The starting design is a 67-residue helical minibinder against a DUF2946 family protein from Azonexaceae.

Target: MTVDLSAIAKWPNVPACHGWLSLDRRGTWRLQGERVTHRGLIEFINRQYGCDDSGCWFLQNGPQRVFVTLAYTPWVFRREAAAFVAHTGEPAGQIQAILIDEEGSILLASQLGIGLLDDRDLAHFLGECRNAQQQAVEERELCALMQGAPLGIYWQGLPLQPIKAADVAERYRFNPSP

Starting design: PLTAIDYFLLGIWFIIANDDDDDDDDSGSSWMRYARSRLRAIIADGSNSSRIRYEARKALRYLERRQ

Predicted structure:
């Protein structure tokens, strides 16, 4: 009746797969650019997602590593109540640092790892930010910070730190295109 | 001979074929149609092992019965 997955798990020296699986900026898995919508497959990928010592992220498909092309970061976070949850369903845990890139995207360095805040949550997140006078942040202040001005902008007491998008992978030791 | 992509597609296909509670059907997607085509090619290629061809036949029969 069911297909026997053990045949795949027992194949020796299965070559790694590249260039098929990607993670987009909204945490959606894509196969050759097409969105994966099958819930069982999504759950499998989420459960078997990991990285190696070289900072390459992959799906462990039995004995085979299927490397992931990352649109940006290895994790993509959504706001859920008072917490952040990765695209895999894993909680981010403690937020250790907050970065803002030159395009205005927010990155969260968390216990789980470095992740992009989904753009659907960006406005709410920025609405929670406060300047050094504990007032709501104006667009001019945010733009100045993104360009490197020495402004204090804070989320729950943590400073937003400017970063160039191109520096993120090296700083956080991952390879977005293995 | 089997490629790395063929191994990956077989693994995906086994997951999809064995999901007995899936209401979200990808059967019409282009990568799913590509996977079916590869299953047929894997079966037809005598250089693939008997075990690999047997598993590909099982997957393809399950898919075609479902349709």
């Amino acid at each position: 009746m069911t297909v026997d997955l053990s045949a795949i798990a027992k194949w020796p020296n299965v070559p790694a797969c590249h260039g098929w699986l990607s993670l987009d900026r909204r945490g959606t898995w894509r196969l050759q650019g097409e969105r994966v919508t099958h819930r069982g497959l999504i759950e499998f990928i989420n459960r078997q997602y990991g990285c190696d010592d070289s900072g390459c992220w992959f799906l462990q498909n039995g004995p085979q590593r299927v490397f992931v092309t990352l649109a940006y970061t290895p994790w993509v976070f959504r706001r859920e109540a008072a917490a952040f949850v990765a695209h895999t369903g894993e909680p981010a845990g403690q937020i250790q640092a907050i970065l803002i890139d030159e395009e205005g995207s927010i990155l969260l360095a968390s216990q789980l790892g470095i992740g992009l805040l989904d753009d659907r949550d960006l406005a709410h997140f920025l609405g929670e930010c406060r300047n050094a006078q504990q007032q709501a942040v104006e667009e001019r202040e945010l733009c100045a910070l993104m360009q490197g001005a020495p402004l204090g902008i804070y989320w729950q007491g943590l400073p937003l730190q400017p970063i160039k998008a191109a520096d993120v992978a090296e700083r956080y030791r991952f390879n977005p295109s293995p | 001979p089997l490629t790395a992509i063929d191994y990956f597609l077989l693994g995906i296909w086994f997951i999809i074929a064995n999901d007995d509670d899936d209401d979200d059907d990808d059967s019409g997607s282009s990568w799913m149609r590509y996977a079916r085509s590869r299953l047929r090619a894997i079966i037809a290629d005598g250089s693939n092992s008997s075990r690999i061809r047997y598993e590909a036949r099982k997957a393809l029969r399950y898919l075609e019965r479902r349709q």

The binder's first helix lies along a largely hydrophobic surface that includes target W11, W20, L31 and L41. An aspartate-rich stretch sits by target T37, H38 and R39, and helices 3 and 4 add flanking contacts. All structures and binding effects here, however plausible, are computed rather than measured.

## Mutant 1: N18Q, Y34R

Binder N18, in helix 1, touches target T2, and binder Y34, in helix 3, rests on target W20. Does this mutant bind less well than the starting design?

Prediction: Yes, far less well. No reliable pose emerges. Losing aromatic packing may be the cause, but neither swap is tested alone. The start remains the working design.

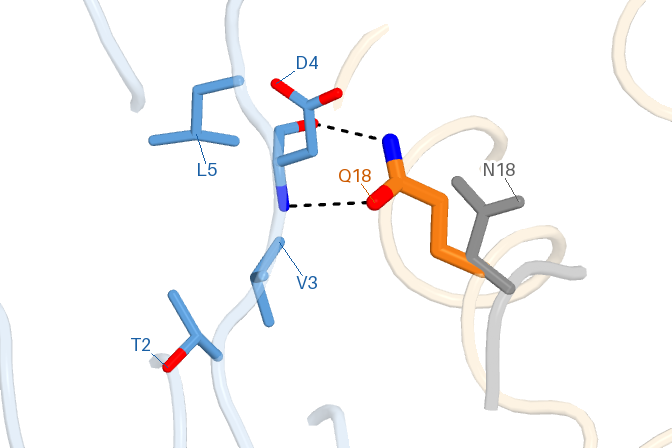
N18Q near target T2 and V3, with the old side chain gray, the new one orange and target residues blue. Here and below, any dashes link polar atoms that lie close in one sampled model; a bond that most other predictions lack is treated as absent in the text.

## Mutant 2: K58I

Binder K58, in helix 4, lies against target V3. Would ordering K58I give a better binder?

Prediction: No, a worse one. Isoleucine meets target M1 instead, and binder I52 loses target W11, suggesting that helix 4 sits less well.

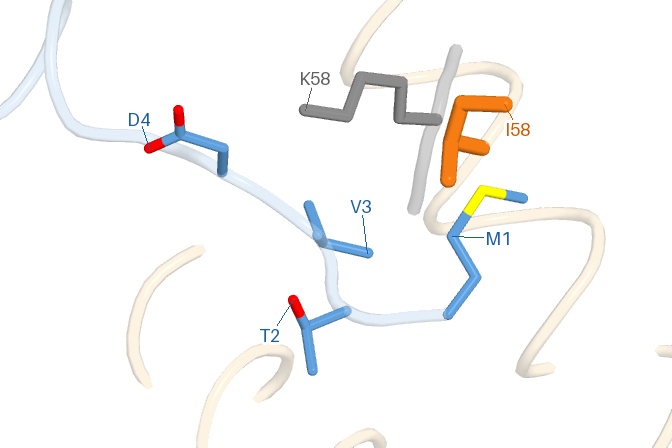
K58I near target M1 and V3.

## Mutant 3: I15V

Binder I15, in helix 1, nestles against target L41 and F44. Does I15V compromise binding?

Prediction: No, binding is intact. Valine keeps both partners, so the smaller branched side chain apparently suffices. With no gain, the working design retains I15.

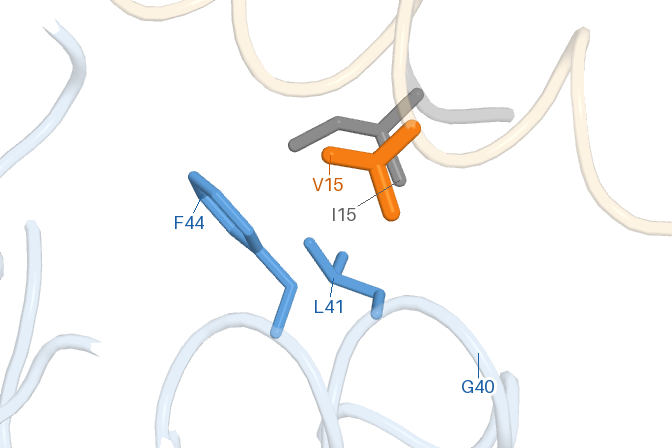
I15V beside target L41 and F44.

## Mutant 4: Y7D, D24T, D26T

Binder Y7, in helix 1, contacts target W11, V14 and Q64. In helix 2, D24 touches target T37, and D26 hydrogen-bonds to target T37 and the H38 backbone. Should these swaps go into affinity maturation?

Prediction: No; they seem to undermine binding. The pose is uncertain. Putting a charge on a hydrophobic patch could be costly, though the threonines may contribute.

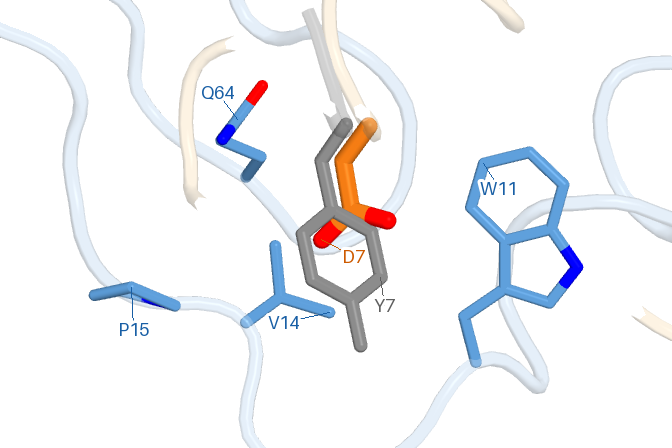
Y7D among target W11, V14, P15 and Q64.

## Mutant 5: L9V, L10F, K58V

In helix 1, binder L9 touches target W20, and binder L10 touches target I8 and W11. Binder K58 meets target V3. Do these swaps make the binder stick better?

Prediction: No, they make binding worse. Reshaping the leucines may spoil the fit, but without a dependable pose the cause stays open.

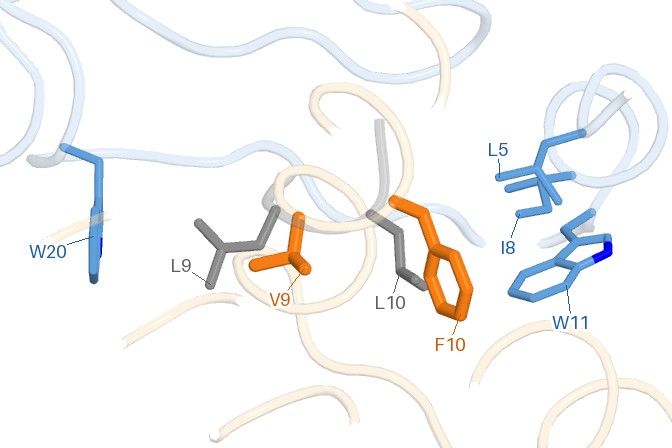
L10F and L9V near target I8, W11 and W20.

## Mutant 6: I5P, F14K

Binder I5, early in helix 1, leans on target W20, and binder F14 on target L5. Is the binder worse after these swaps?

Prediction: No, it binds better. Proline reaches target C17 as well as W20. Binder K14 and W13 touch target A7, which also gains a backbone hydrogen bond with binder G11, while some packing elsewhere is lost. Proline is often tolerated in a helix's first turn, and the pair may seat this helix more favorably. Both swaps enter the working design.

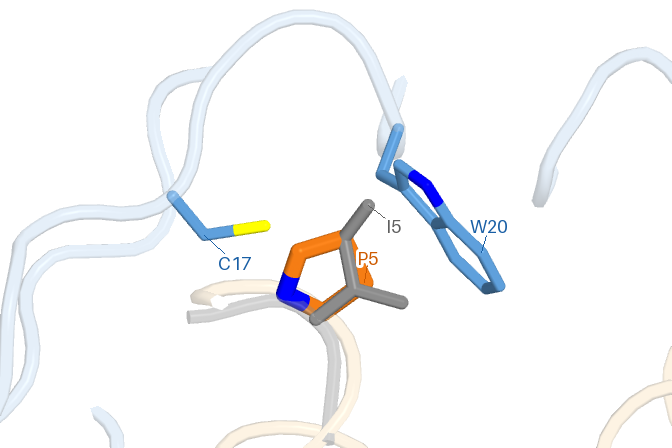
I5P beside target C17 and W20.

## Mutant 7: I16V, Y34M

Binder I16, late in helix 1, touches target H38, and binder Y34 touches target W20. Does this mutant bind less well than the working design?

Prediction: No, about as well. Valine contacts target L41 and makes a backbone hydrogen bond to target H38. Methionine meets target W20 and Q32, plausibly standing in for the ring. Neither swap is kept.

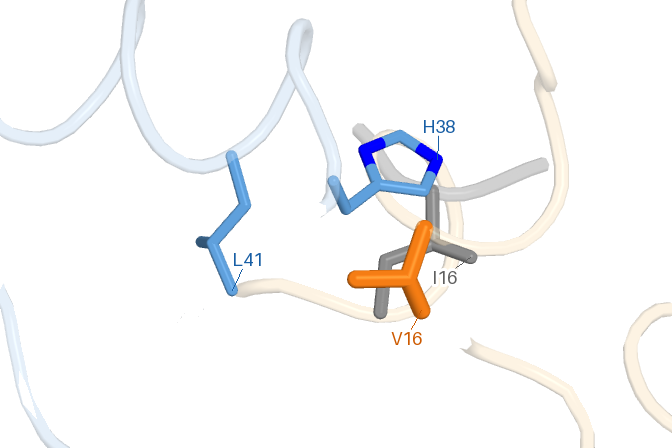
I16V near target H38 and L41.

## Mutant 8: F8Y, I16V

Binder F8, in helix 1, sits among target W20, L31, L59 and V66, while binder I16 meets target H38. Would ordering this mutant give a better binder?

Prediction: No, a far worse one. Tyrosine loses target V66, and binder K14 loses target A7. Since I16V is tolerated in mutant 7, suspicion falls on placing a hydroxyl in a hydrophobic pocket.

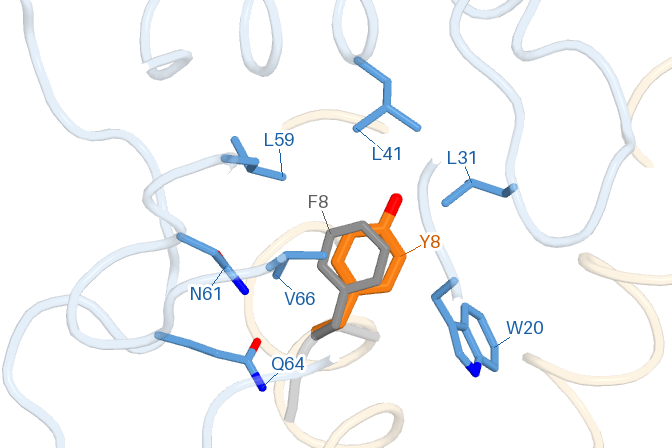
F8Y among target W20, L31, L59 and V66.

## Mutant 9: N18A, D26F, W31F

Binder N18 now has no lasting contact, and binder D26 only grazes target H38. In helix 3, binder W31 lies against target L31, E34 and L41. Do these swaps compromise binding?

Prediction: They don't; they strengthen it. Binder F26 covers target H38 and L41. Binder F31 contacts target L31 and W20, although binder F8 loses the latter. Added nonpolar packing is a likely reason, but no swap can be singled out. All three join the working design.

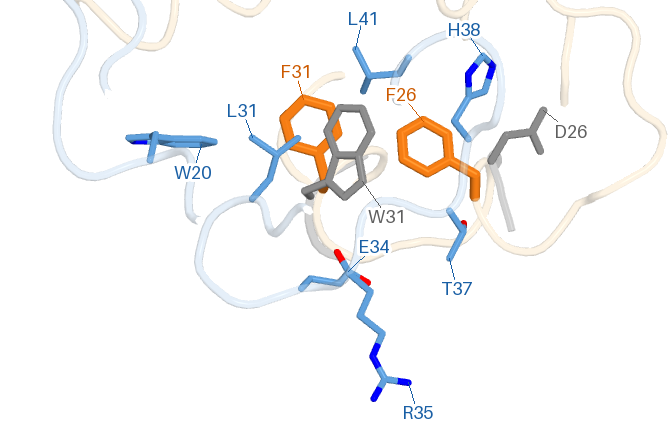
W31F and D26F near target W20, L31, H38 and L41.

## Mutant 10: P5I, G11P, F31S

Binder P5 touches target C17 and W20, binder G11 makes backbone hydrogen bonds to target S6 and A7, and binder F31 meets target W20 and L31. Should these swaps go into affinity maturation?

Prediction: No; they seem to undermine binding severely. The binder cannot be placed reliably. A mid-helix proline lacks the backbone NH and may kink the helix, while serine gives up an aromatic ring; either could matter.

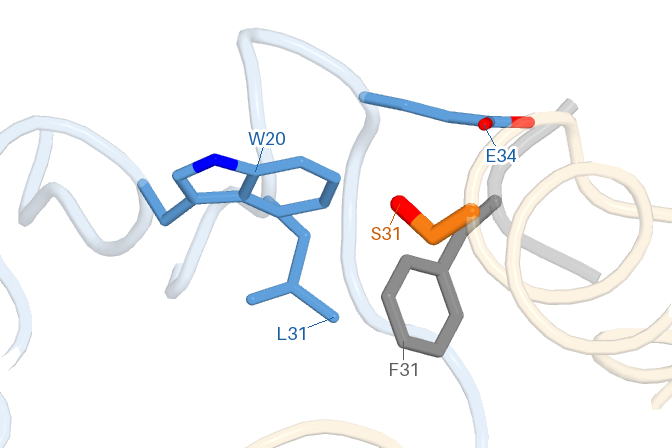
F31S near target W20, L31 and E34.

## Mutant 11: A4P, G11R, F31Y

Binder A4, early in helix 1, touches target P15 and C17. Binder G11 adjoins target S6 and A7, and binder F31 meets target W20 and L31. Does this mutant stick better?

Prediction: No, it binds much worse. Proline keeps alanine's contacts, but arginine reaches target L5, F44 and N61, tyrosine loses target W20, and the pose shifts. Bulk in place of glycine may displace the helix.

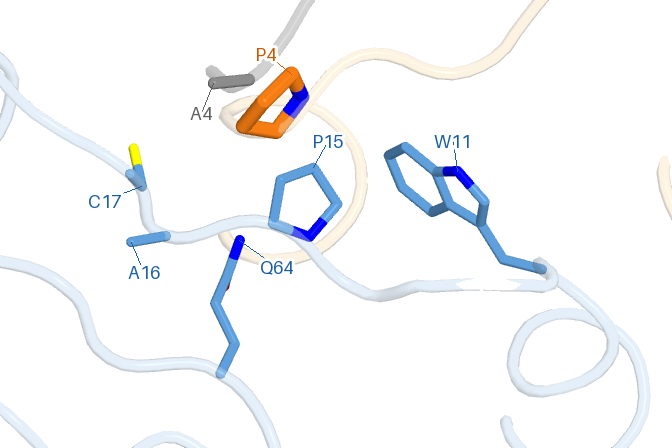
A4P near target P15, C17 and Q64.

## Mutant 12: I16L, D19N, F31W

Binder I16 and the loop residue D19 both contact target H38, and the aspartate hydrogen-bonds to the backbone of target G40. Binder F31 touches target W20 and L31. Is the binder worse after these swaps?

Prediction: Yes, it binds worse. Leucine adds packing against target H38 and L41, but asparagine drops the bond to target G40 and tryptophan misses target W20. Those losses may outweigh the gains.

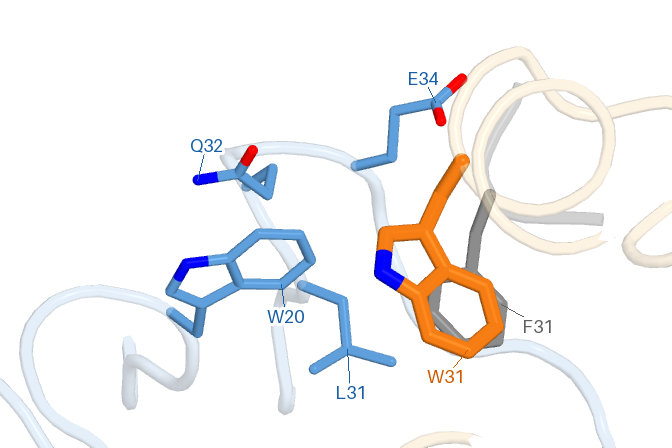
F31W beside target W20 and L31.

## Mutant 13: Y7Q, F8Y, Y34I

Binder Y7 rests on target W11, V14 and P15; binder F8 on target L31, L59 and V66; and binder Y34 on target W20. Does this mutant bind less well than the working design?

Prediction: Yes, far less well. There is no trustworthy pose to inspect. The result fits mutant 8, which shares F8Y, but two aromatic rings also disappear here.

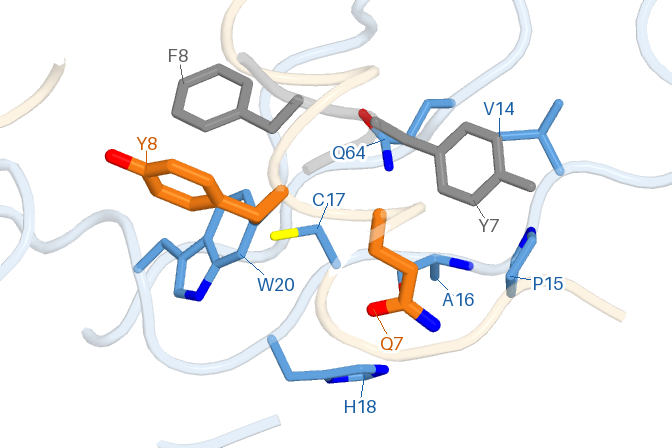
Y7Q and F8Y near target V14, P15, W20 and Q64.

## Mutant 14: S30R

Binder S30, in helix 3, hydrogen-bonds to target E34 through both backbone and side chain. Would ordering S30R give a better binder?

Prediction: Yes, a better one. Arginine keeps the backbone bond, lies along target E34 and hydrogen-bonds to the backbone of target Q32. Binder I15 and I16 also gain contact with target L41. Longer reach and a positive charge beside glutamate probably help. The working design takes S30R.

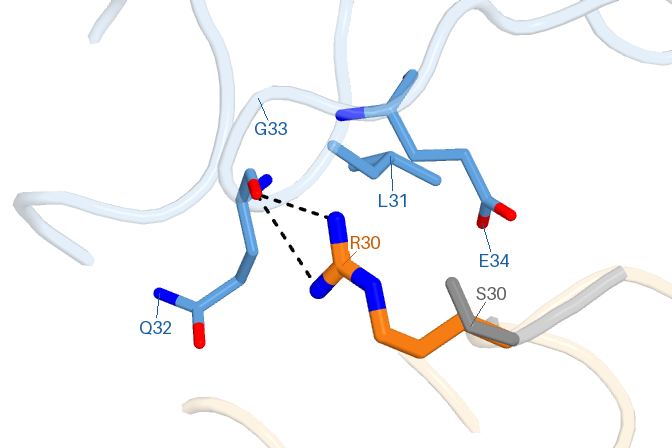
S30R beside target Q32 and E34.

## Mutant 15: Y7M

Binder Y7 spans target W11, V14 and P15. Does Y7M compromise binding?

Prediction: Yes, binding is compromised. Methionine holds target V14 and P15 but loses W11, suggesting that this patch needs a broad ring.

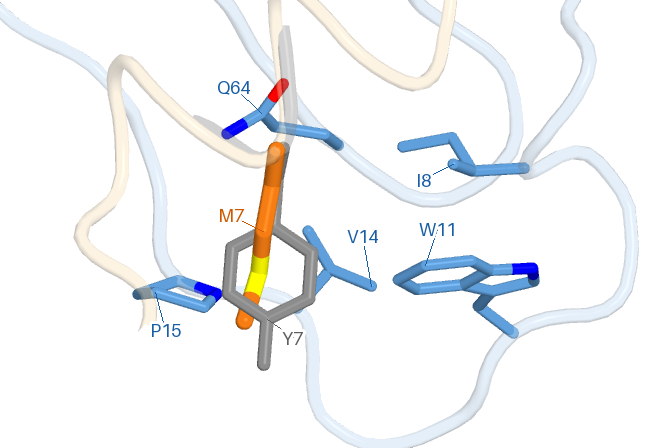
Y7M among target W11, V14 and P15.

## Mutant 16: F8L, I15V, D19N

Binder F8 contacts target L31, L59 and V66; binder I15 contacts target L5, G40, L41 and F44; and binder D19 bonds to target H38 and G40. Should these swaps go into affinity maturation?

Prediction: No; they seem to undermine binding. Leucine touches target W20 and V66 but misses L31 and L59. Valine retains target L41 and F44, while asparagine loses the hydrogen bonds. I15V alone is neutral in the starting design, so an underfilled pocket or a looser loop seems the likelier cause.

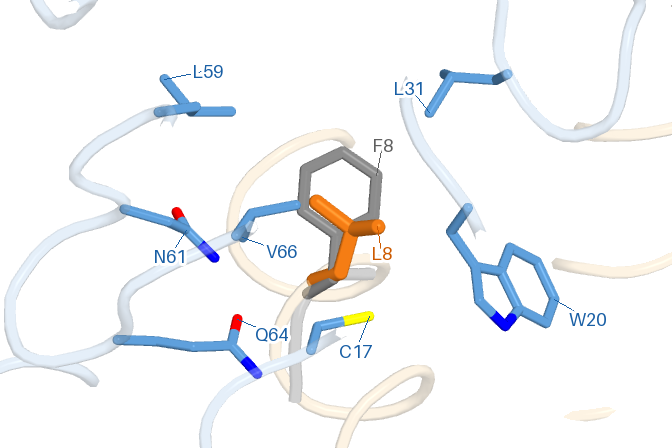
F8L among target W20, L31, L59 and V66.

## What the target wants

The best design is mutant 14, carrying I5P, F14K, N18A, D26F, S30R and W31F. It is predicted to bind far better than the start, with a confidently modelled interface.

Final design: PLTAPDYFLLGIWKIIAADDDDDDDFSGSRFMRYARSRLRAIIADGSNSSRIRYEARKALRYLERRQ

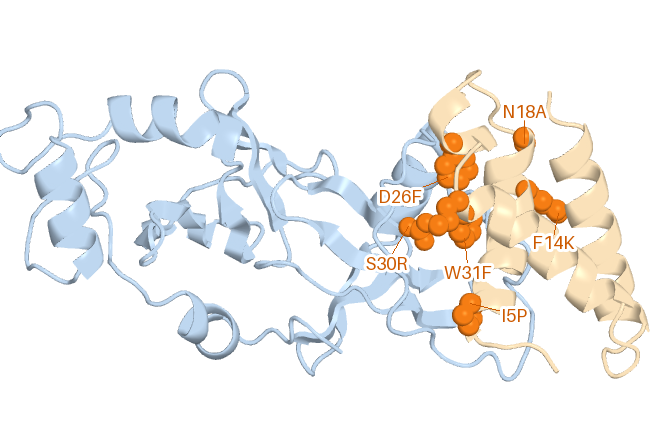
The final complex, with the target pale blue, the binder pale orange and side chains that differ from the start as orange spheres.

The predictions favor an interface carried by binder helix 1: an aromatic ring at position 7 against target W11, phenylalanine at 8 in the pocket of target L31, L59 and V66, and glycine at 11 close to the target backbone. Isoleucine or valine appears to serve at binder positions 15 and 16. Proline at 5 and lysine at 14 are favored as a pair.

Around that helix, the predictions favor binder D19 by target G40, binder R30 by target E34, and a sizeable nonpolar surface at binder position 34 against target W20. Phenylalanines at binder positions 26 and 31 help in combination with A18.

They disfavor losing the ring at binder position 7 and placing isoleucine at 58. On the less direct evidence of combined swaps, they also argue against tyrosine or leucine at 8, proline or arginine at 11, asparagine at 19 and arginine at 34.